# Fitting a minibinder to a bacterial transglutaminase-like protein

The surface covered by the starting binder is an exposed strand and the loop leading into it, where hydrophobic side chains lie among arginines. It belongs to the target, a bacterial transglutaminase-like domain-containing protein. The 68-residue minibinder pairs its backbone with this strand and rests side chains along it.

Target sequence: MIRLCSRFVVPRIRVYRVPHGSAGTLVTARMIARLIREGAKDFYVRQKAIQIFRGYGVLPKNRFGEVVALFDWVKKNIRYTRDIFRTELLHSARRMLELRAGDCDDMTILLGAMLMSTGHPVRLALAGFRPHKPHAYSHIYLEVNVRGGWLALDPTMPFSLGWAPPALWKRVCEVEKEEMKCSSETG

Starting binder: MIVVLVQSDADQEVRVRPESDPGQEQSARLDDGRRSAEFFLDSDDEIVIVTVTQDGETITLPIPVEDN

The predicted pose of the binder on its target:
Amino acid sequence: MIRLCSRFVVPRIRVYRVPHGSAGTLVTARMIARLIREGAKDFYVRQKAIQIFRGYGVLPKNRFGEVVALFDWVKKNIRYTRDIFRTELLHSARRMLELRAGDCDDMTILLGAMLMSTGHPVRLALAGFRPHKPHAYSHIYLEVNVRGGWLALDPTMPFSLGWAPPALWKRVCEVEKEEMKCSSETG
Amino acid sequence: MIVVLVQSDADQEVRVRPESDPGQEQSARLDDGRRSAEFFLDSDDEIVIVTVTQDGETITLPIPVEDN
């Protein structure tokens, strides 16, 4: 008889508190990423993206033109509204197309879903602006990969494609996989 | 908000929740595809309940929340 205890392996566990705003932003980012993935699989969302390409006259194989068209369409056709219910209610990409109104998180979901549905890689960027709180992220926006470079897309601002807020702290999070991997970038 | 990081070399089902709120329970499978998991709990509790199942055996670990 071999007396090796079939020992239950106690996992390595760390439990710690983070500032509410930062933790809330990370939870929101995970929810946004899930809704982007779900919307990207929705045929209605993909068909709308294609209709937008046609309406903008995007030529075949003009991948950058596709990004520009979707970005511009969302800016012009989705009314930014601060939800009277405090923005914790996120809308799916399909629901956003039906409502034509939402907050910055809802607009990020719609734009990300349309881009992903049409073969454009996307990720989320979390931005922090407080010098002494490097993990206090308070803003989420979308980035799209164009020829290996990540380009910022924030449709709620009056600025052009590629403008990003001047963050002191930035974290980027993958969207395509259920386990959202994130990494820090110096802002 | 509370962050729970769990890492294991064994194949395990891990469930985490605030001590006072079973309704926030979240779970993850740890195996060769993933050896770590990260959970976010919306709670002011000082204790997180971590439940681990391995090969049909289950243990429950009350873990104090660290100040960070």

Every structure and outcome here is a computed prediction, and none is an experimental measurement. Each round makes one or more substitutions in the parent, the best binder so far, and compares the result with it.

## The binder's fourth and fifth strands

Problem 1. Binder E38, on strand 4, has no lasting contact with the target, while the backbone of loop residue D45 hydrogen-bonds to target R17. What does E38→P/D45→Y do?

Solution. The pair is predicted to strengthen binding and is carried forward. P38 rests against target M31 and L35, and Y45 keeps the backbone bond. Binder D44 and D67 gain salt bridges to target R17, while binder S43 loses its bond to that residue and N68 leaves target Y16. Proline plausibly suits the hydrophobic helix face better than glutamate, but this round cannot divide the credit.

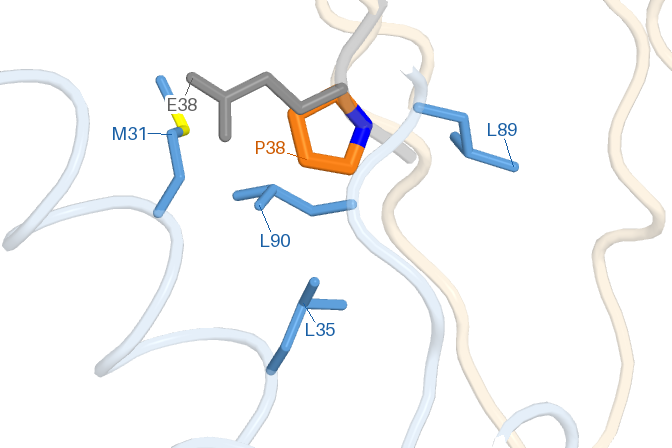
E38→P beside target M31, L35, L89 and L90, with the old binder overlaid on the new pose, the old side chain gray, the new one orange and the target's residues blue. These views use one predicted model apiece and draw its polar contacts as dashes; only those that persist from model to model count as bonds in the text.

Problem 2. On strand 5, binder V52 lies against target F8 and P11. How does the similarly sized V52→T fare?

Solution. It is predicted to weaken binding, so valine stays. T52 still touches target P11 but loses F8. A hydroxyl in place of a methyl group probably makes a poorer partner for the aromatic ring.

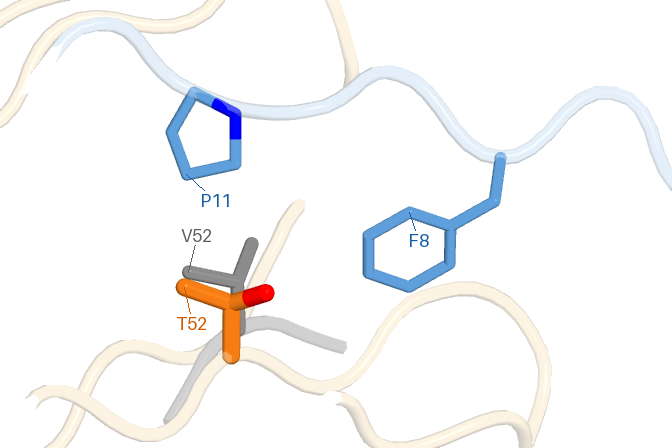
V52→T with target F8 and P11.

Problem 3. Binder F40, on strand 4, contacts target L90, and binder P64, on strand 6, only grazes target V15. What follows from F40→M/P64→R?

Solution. Binding is predicted to weaken, and the parent is kept. M40 contacts target M31 and L89 instead of L90, R64 remains at the fringe of target V15, and binder S27 gains a backbone bond with target T87. Losing either the aromatic ring or proline's rigidity could be responsible.

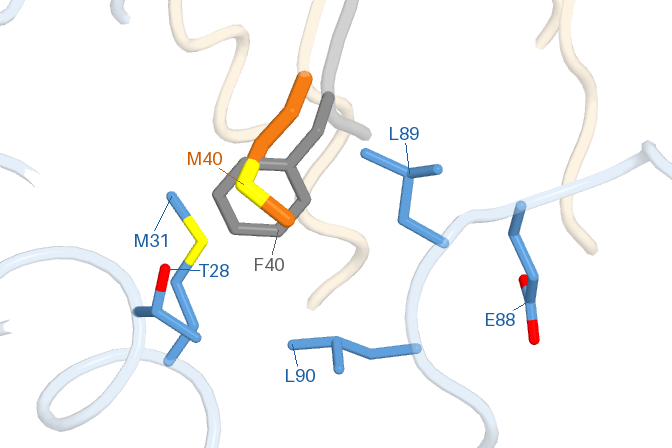
F40→M among target T28, M31, E88, L89 and L90.

## Along the target's strand and its leading loop

Problem 4. In the binder's tail, V65 nestles against target V15, Y16 and R17. What is the effect of V65→L?

Solution. Leucine is predicted to weaken binding and is dropped. L65 loses target Y16, and the binder shifts position. Binder E46 gives up its salt bridge to target R17, while target V15 loses its packing with binder V48 and its backbone bond with binder E66. The longer side chain seems to disturb its neighbors, at a cost in this parent.

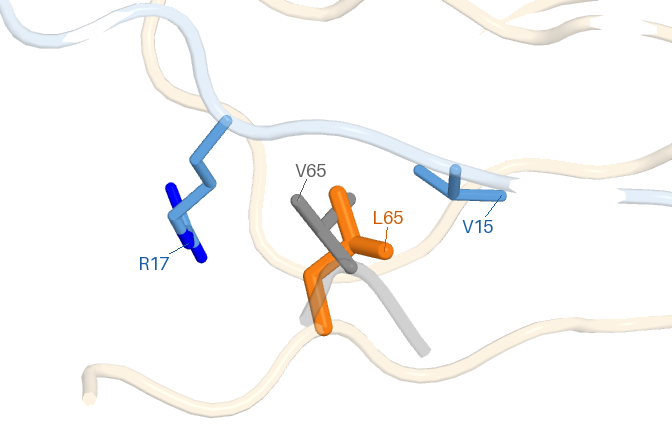
V65→L near target V15 and R17, with the old binder overlaid on the new pose.

Problem 5. Binder S8, in the loop after strand 1, sits against target P11. What happens with S8→G?

Solution. This substitution is predicted to weaken binding greatly, so serine remains. G8 hardly reaches target P11, binder A10 leaves target V9, and binder Q54 loses its hydrogen bonds to the backbone of target R7 and V9. Glycine's flexibility may loosen the region that holds the target's loop.

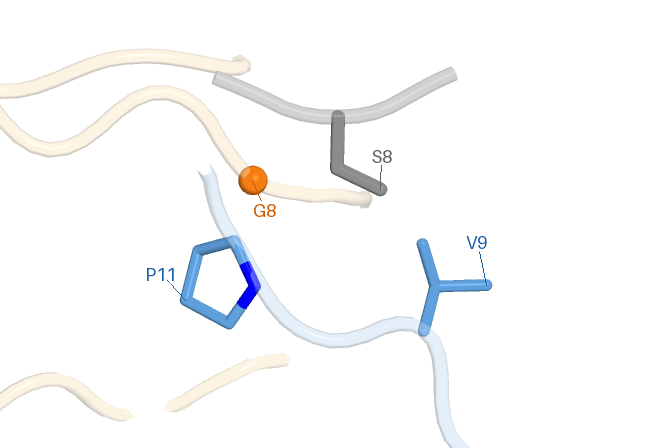
S8→G beside target V9 and P11.

Problem 6. Binder V6, on strand 1, touches target P11 and I13, and binder V50, on strand 5, also meets I13. How does V6→A/V50→I compare with the parent?

Solution. Together they are predicted to weaken binding, and neither is kept. A6 only brushes target R12 and I13, I50 retains the I13 contact, and binder N68 regains target Y16. Alanine may leave a gap that isoleucine cannot fill, although neither substitution is tested alone.

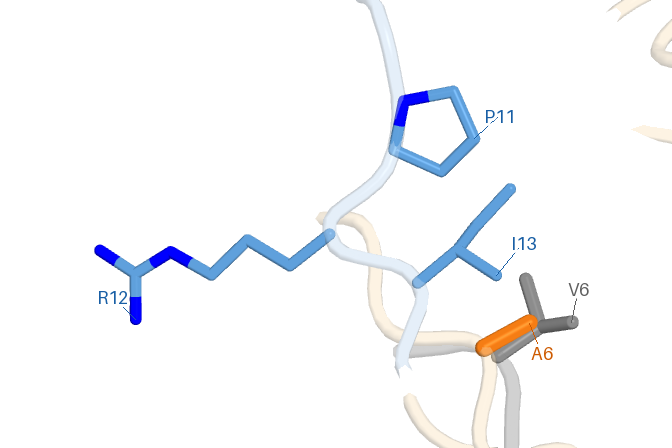
V6→A with target P11, R12 and I13.

## Beside the target's helices

Problem 7. Binder loop residue R34 hydrogen-bonds to the backbone of target L90 and leans on target S92. What does R34→Q change?

Solution. Glutamine is predicted to strengthen binding and joins the parent. Q34 keeps those contacts and adds a hydrogen bond to the backbone of target S92. Binder G33 also bonds to S92, binder D31 forms a salt bridge with target R95, and binder F40 meets target E88. A shorter, neutral amide probably fits this loop better, and it removes a positive charge from the vicinity of target R95.

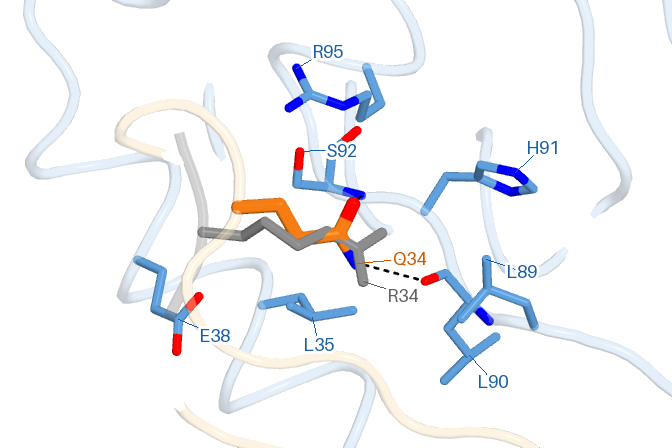
Binder R34→Q amid target L35, E38, L89, L90, H91, S92 and R95.

Problem 8. Binder P38 now contacts target M31, L35 and L90, and shares a backbone hydrogen bond with L90. What comes of restoring the starting residue with P38→E?

Solution. The reversal is predicted to weaken binding sharply, so proline stays. Binder E38 keeps target M31 and forms a salt bridge with target R34, but loses L35 and L90. Binder Q34 also loses its bond to target L90. With Y45 unchanged, this isolates the value of proline, whose hydrophobic fit and backbone pairing apparently outweigh a salt bridge.

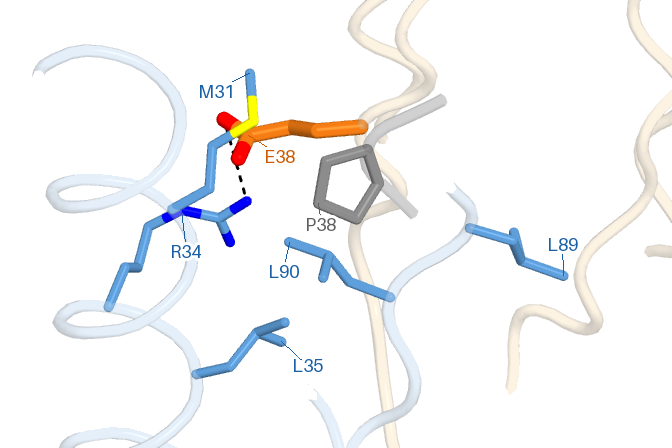
Binder P38→E facing target M31, R34, L35, L89 and L90.

## The binder's tail and loops

Problem 9. Binder V65 still lies against target V15, Y16 and R17. How does V65→L fare in a parent that carries Q34?

Solution. Predicted binding is about unchanged, and the parent keeps valine. L65 again loses target Y16. Target V15 loses its packing with binder V48 and I63 and its backbone bond with binder E66, which gains a bond to target R17. That gain may compensate, but leucine offers no predicted advantage in either parent.

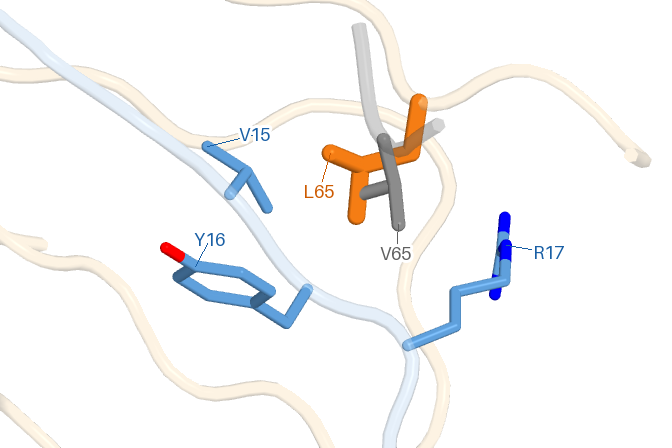
V65→L alongside target V15, Y16 and R17.

Problem 10. Binder D42, in the loop after strand 4, makes only glancing contact with target H20 and R86. What results from D42→E?

Solution. The longer acid is predicted to strengthen binding and is carried forward. The backbone of E42 hydrogen-bonds to target H20, and binder F40 trades target E88 for T28 and M31. Like charges also draw close, binder E42 to target E88 and binder R29 to target R95. Better seating of the loop and F40 may outweigh the repulsion.

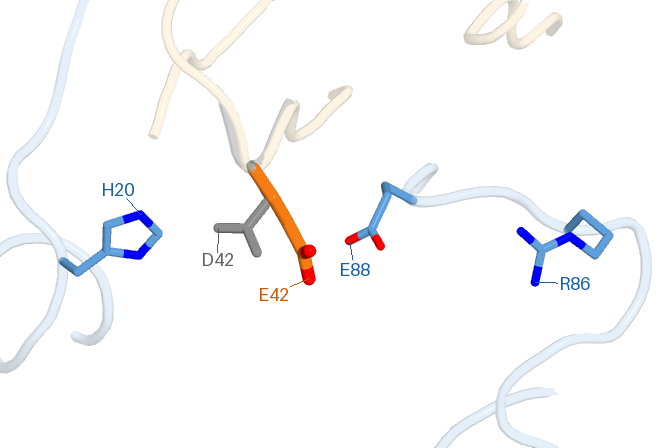
D42→E near target H20, R86 and E88.

Problem 11. Binder loop residue A10 touches target V9, and tail residue E66 pairs its backbone with target V15 and R17. What does A10→V/E66→K do?

Solution. The pair is predicted to leave binding much as it is, and is not adopted. V10 and K66 preserve the old contacts, so the charge reversal may be tolerated because position 66 interacts through its backbone. Binder E42 loses its bond to target H20, which suggests that this bond alone does not explain the previous round.

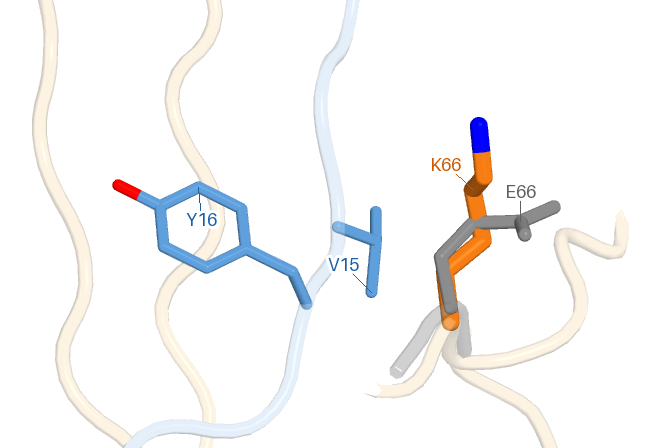
E66→K beside target V15 and Y16.

## The target's helix face and neighboring loop

Problem 12. On strand 1, binder L5 pairs its backbone with target R14 and rests its side chain on target M31. How does L5→F affect the design?

Solution. Binding is predicted to weaken markedly, and leucine is retained. F5 keeps those contacts and also reaches target R34. Elsewhere, binder Q34 leaves target R95, and binder R35 loses its backbone bond to target E38. The bulky ring may push the binder away from its fit along the helix.

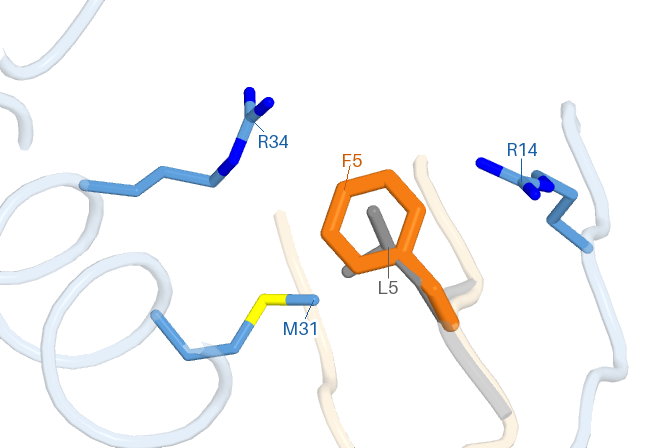
L5→F with target R14, M31 and R34.

Problem 13. Binder P38 still touches target M31, L35 and L90 and bonds to the L90 backbone. What does P38→E do with E42 in the parent?

Solution. Once more it is predicted to weaken binding greatly, and proline remains. The glutamate keeps target M31 and pairs with target R34, but loses L35 and L90, and binder Q34 again lets go of the L90 backbone. The repetition supports the inference that this patch favors a compact, nonpolar residue.

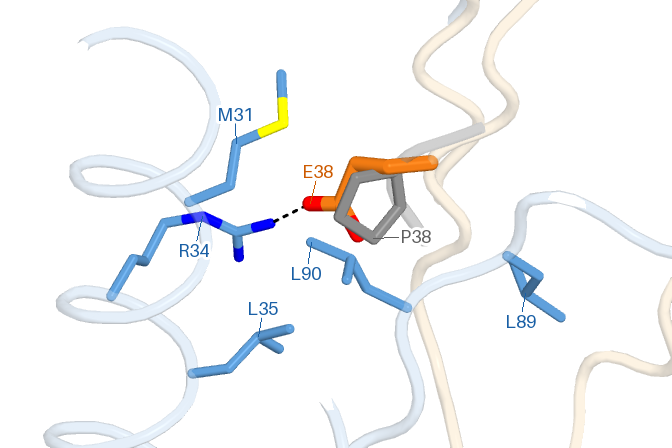
Binder P38→E shown with target M31, R34, L35, L89 and L90.

Problem 14. Binder E42 bonds through its backbone to target H20 and lies near the similarly charged target E88. What is the effect of E42→R?

Solution. Arginine is predicted to weaken binding, so glutamate stays. R42 forms a salt bridge with target E88 but lacks the H20 bond, while binder F40 leaves target T28 and returns to E88. Across aspartate, glutamate and arginine, the seating of this region appears to matter more than charge matching.

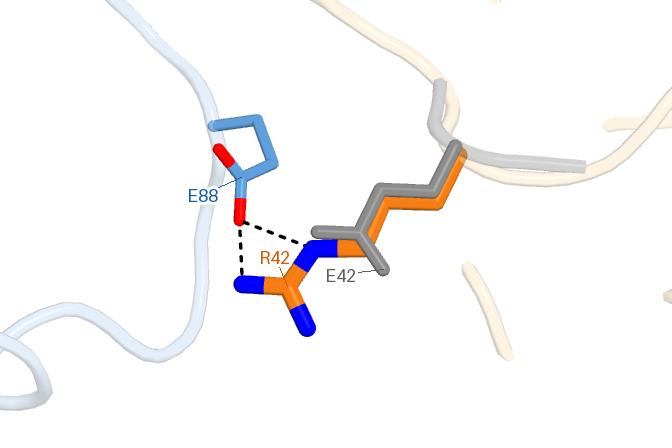
E42→R next to target E88.

Problem 15. Binder S36, on strand 4, touches target R34 and hydrogen-bonds to target E38 through both backbone and side chain. Binder V48, on strand 5, contacts target V15. What follows from S36→D/V48→L?

Solution. The combination is predicted to weaken binding substantially and is discarded. D36 forms a salt bridge with target R34 but loses the bonds to target E38, and binder R35 loses its bond there too. L48 still meets target V15, though binder E66 no longer pairs with that residue's backbone. Repulsion between acids, crowding by leucine, or both could be the cause.

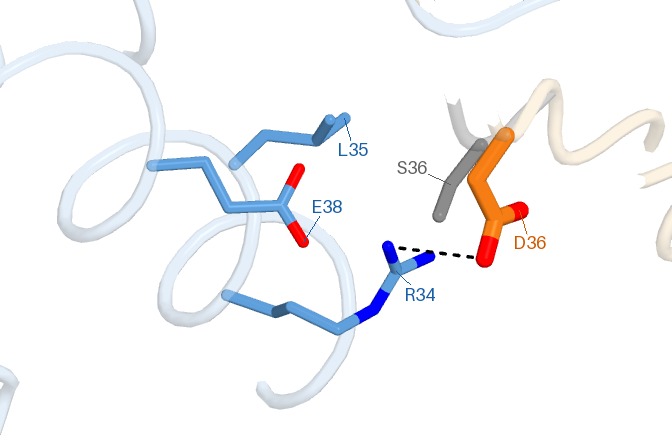
S36→D beside target R34, L35 and E38.

## The whole interface

The best design overall carries R34→Q/E38→P/D42→E/D45→Y. Together these are predicted to strengthen binding greatly over the start, and the interface is modelled with confidence. The separate contribution of Y45 is untested.

Final binder: MIVVLVQSDADQEVRVRPESDPGQEQSARLDDGQRSAPFFLESDYEIVIVTVTQDGETITLPIPVEDN

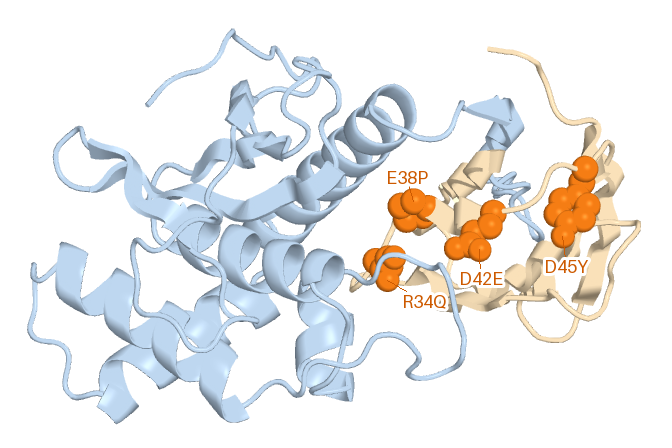
The final complex, with the target pale blue, the binder pale orange and the side chains that differ from the start as orange spheres.

The predictions favor a binder that pairs its backbone with the target strand from R12 to V18 and covers the nonpolar side chains of that strand and its leading loop. Valines at binder positions 6, 48, 50, 52 and 65 do much of this covering, with serine at position 8 against target P11.

Toward the target's helices and the loop around its L90, the favored binder residues are proline at 38, leucine at 5, neutral glutamine at 34 and glutamate at 42. Aromatic F40 and small, hydrogen-bonding S36 also appear worth keeping, though their evidence, like that for V6, V48 and V50, comes from paired substitutions.

The predictions disfavor glycine at binder position 8, a polar group at 52 and an aromatic ring at 5. They also disfavor gaining a salt bridge at the expense of existing packing and backbone hydrogen bonds.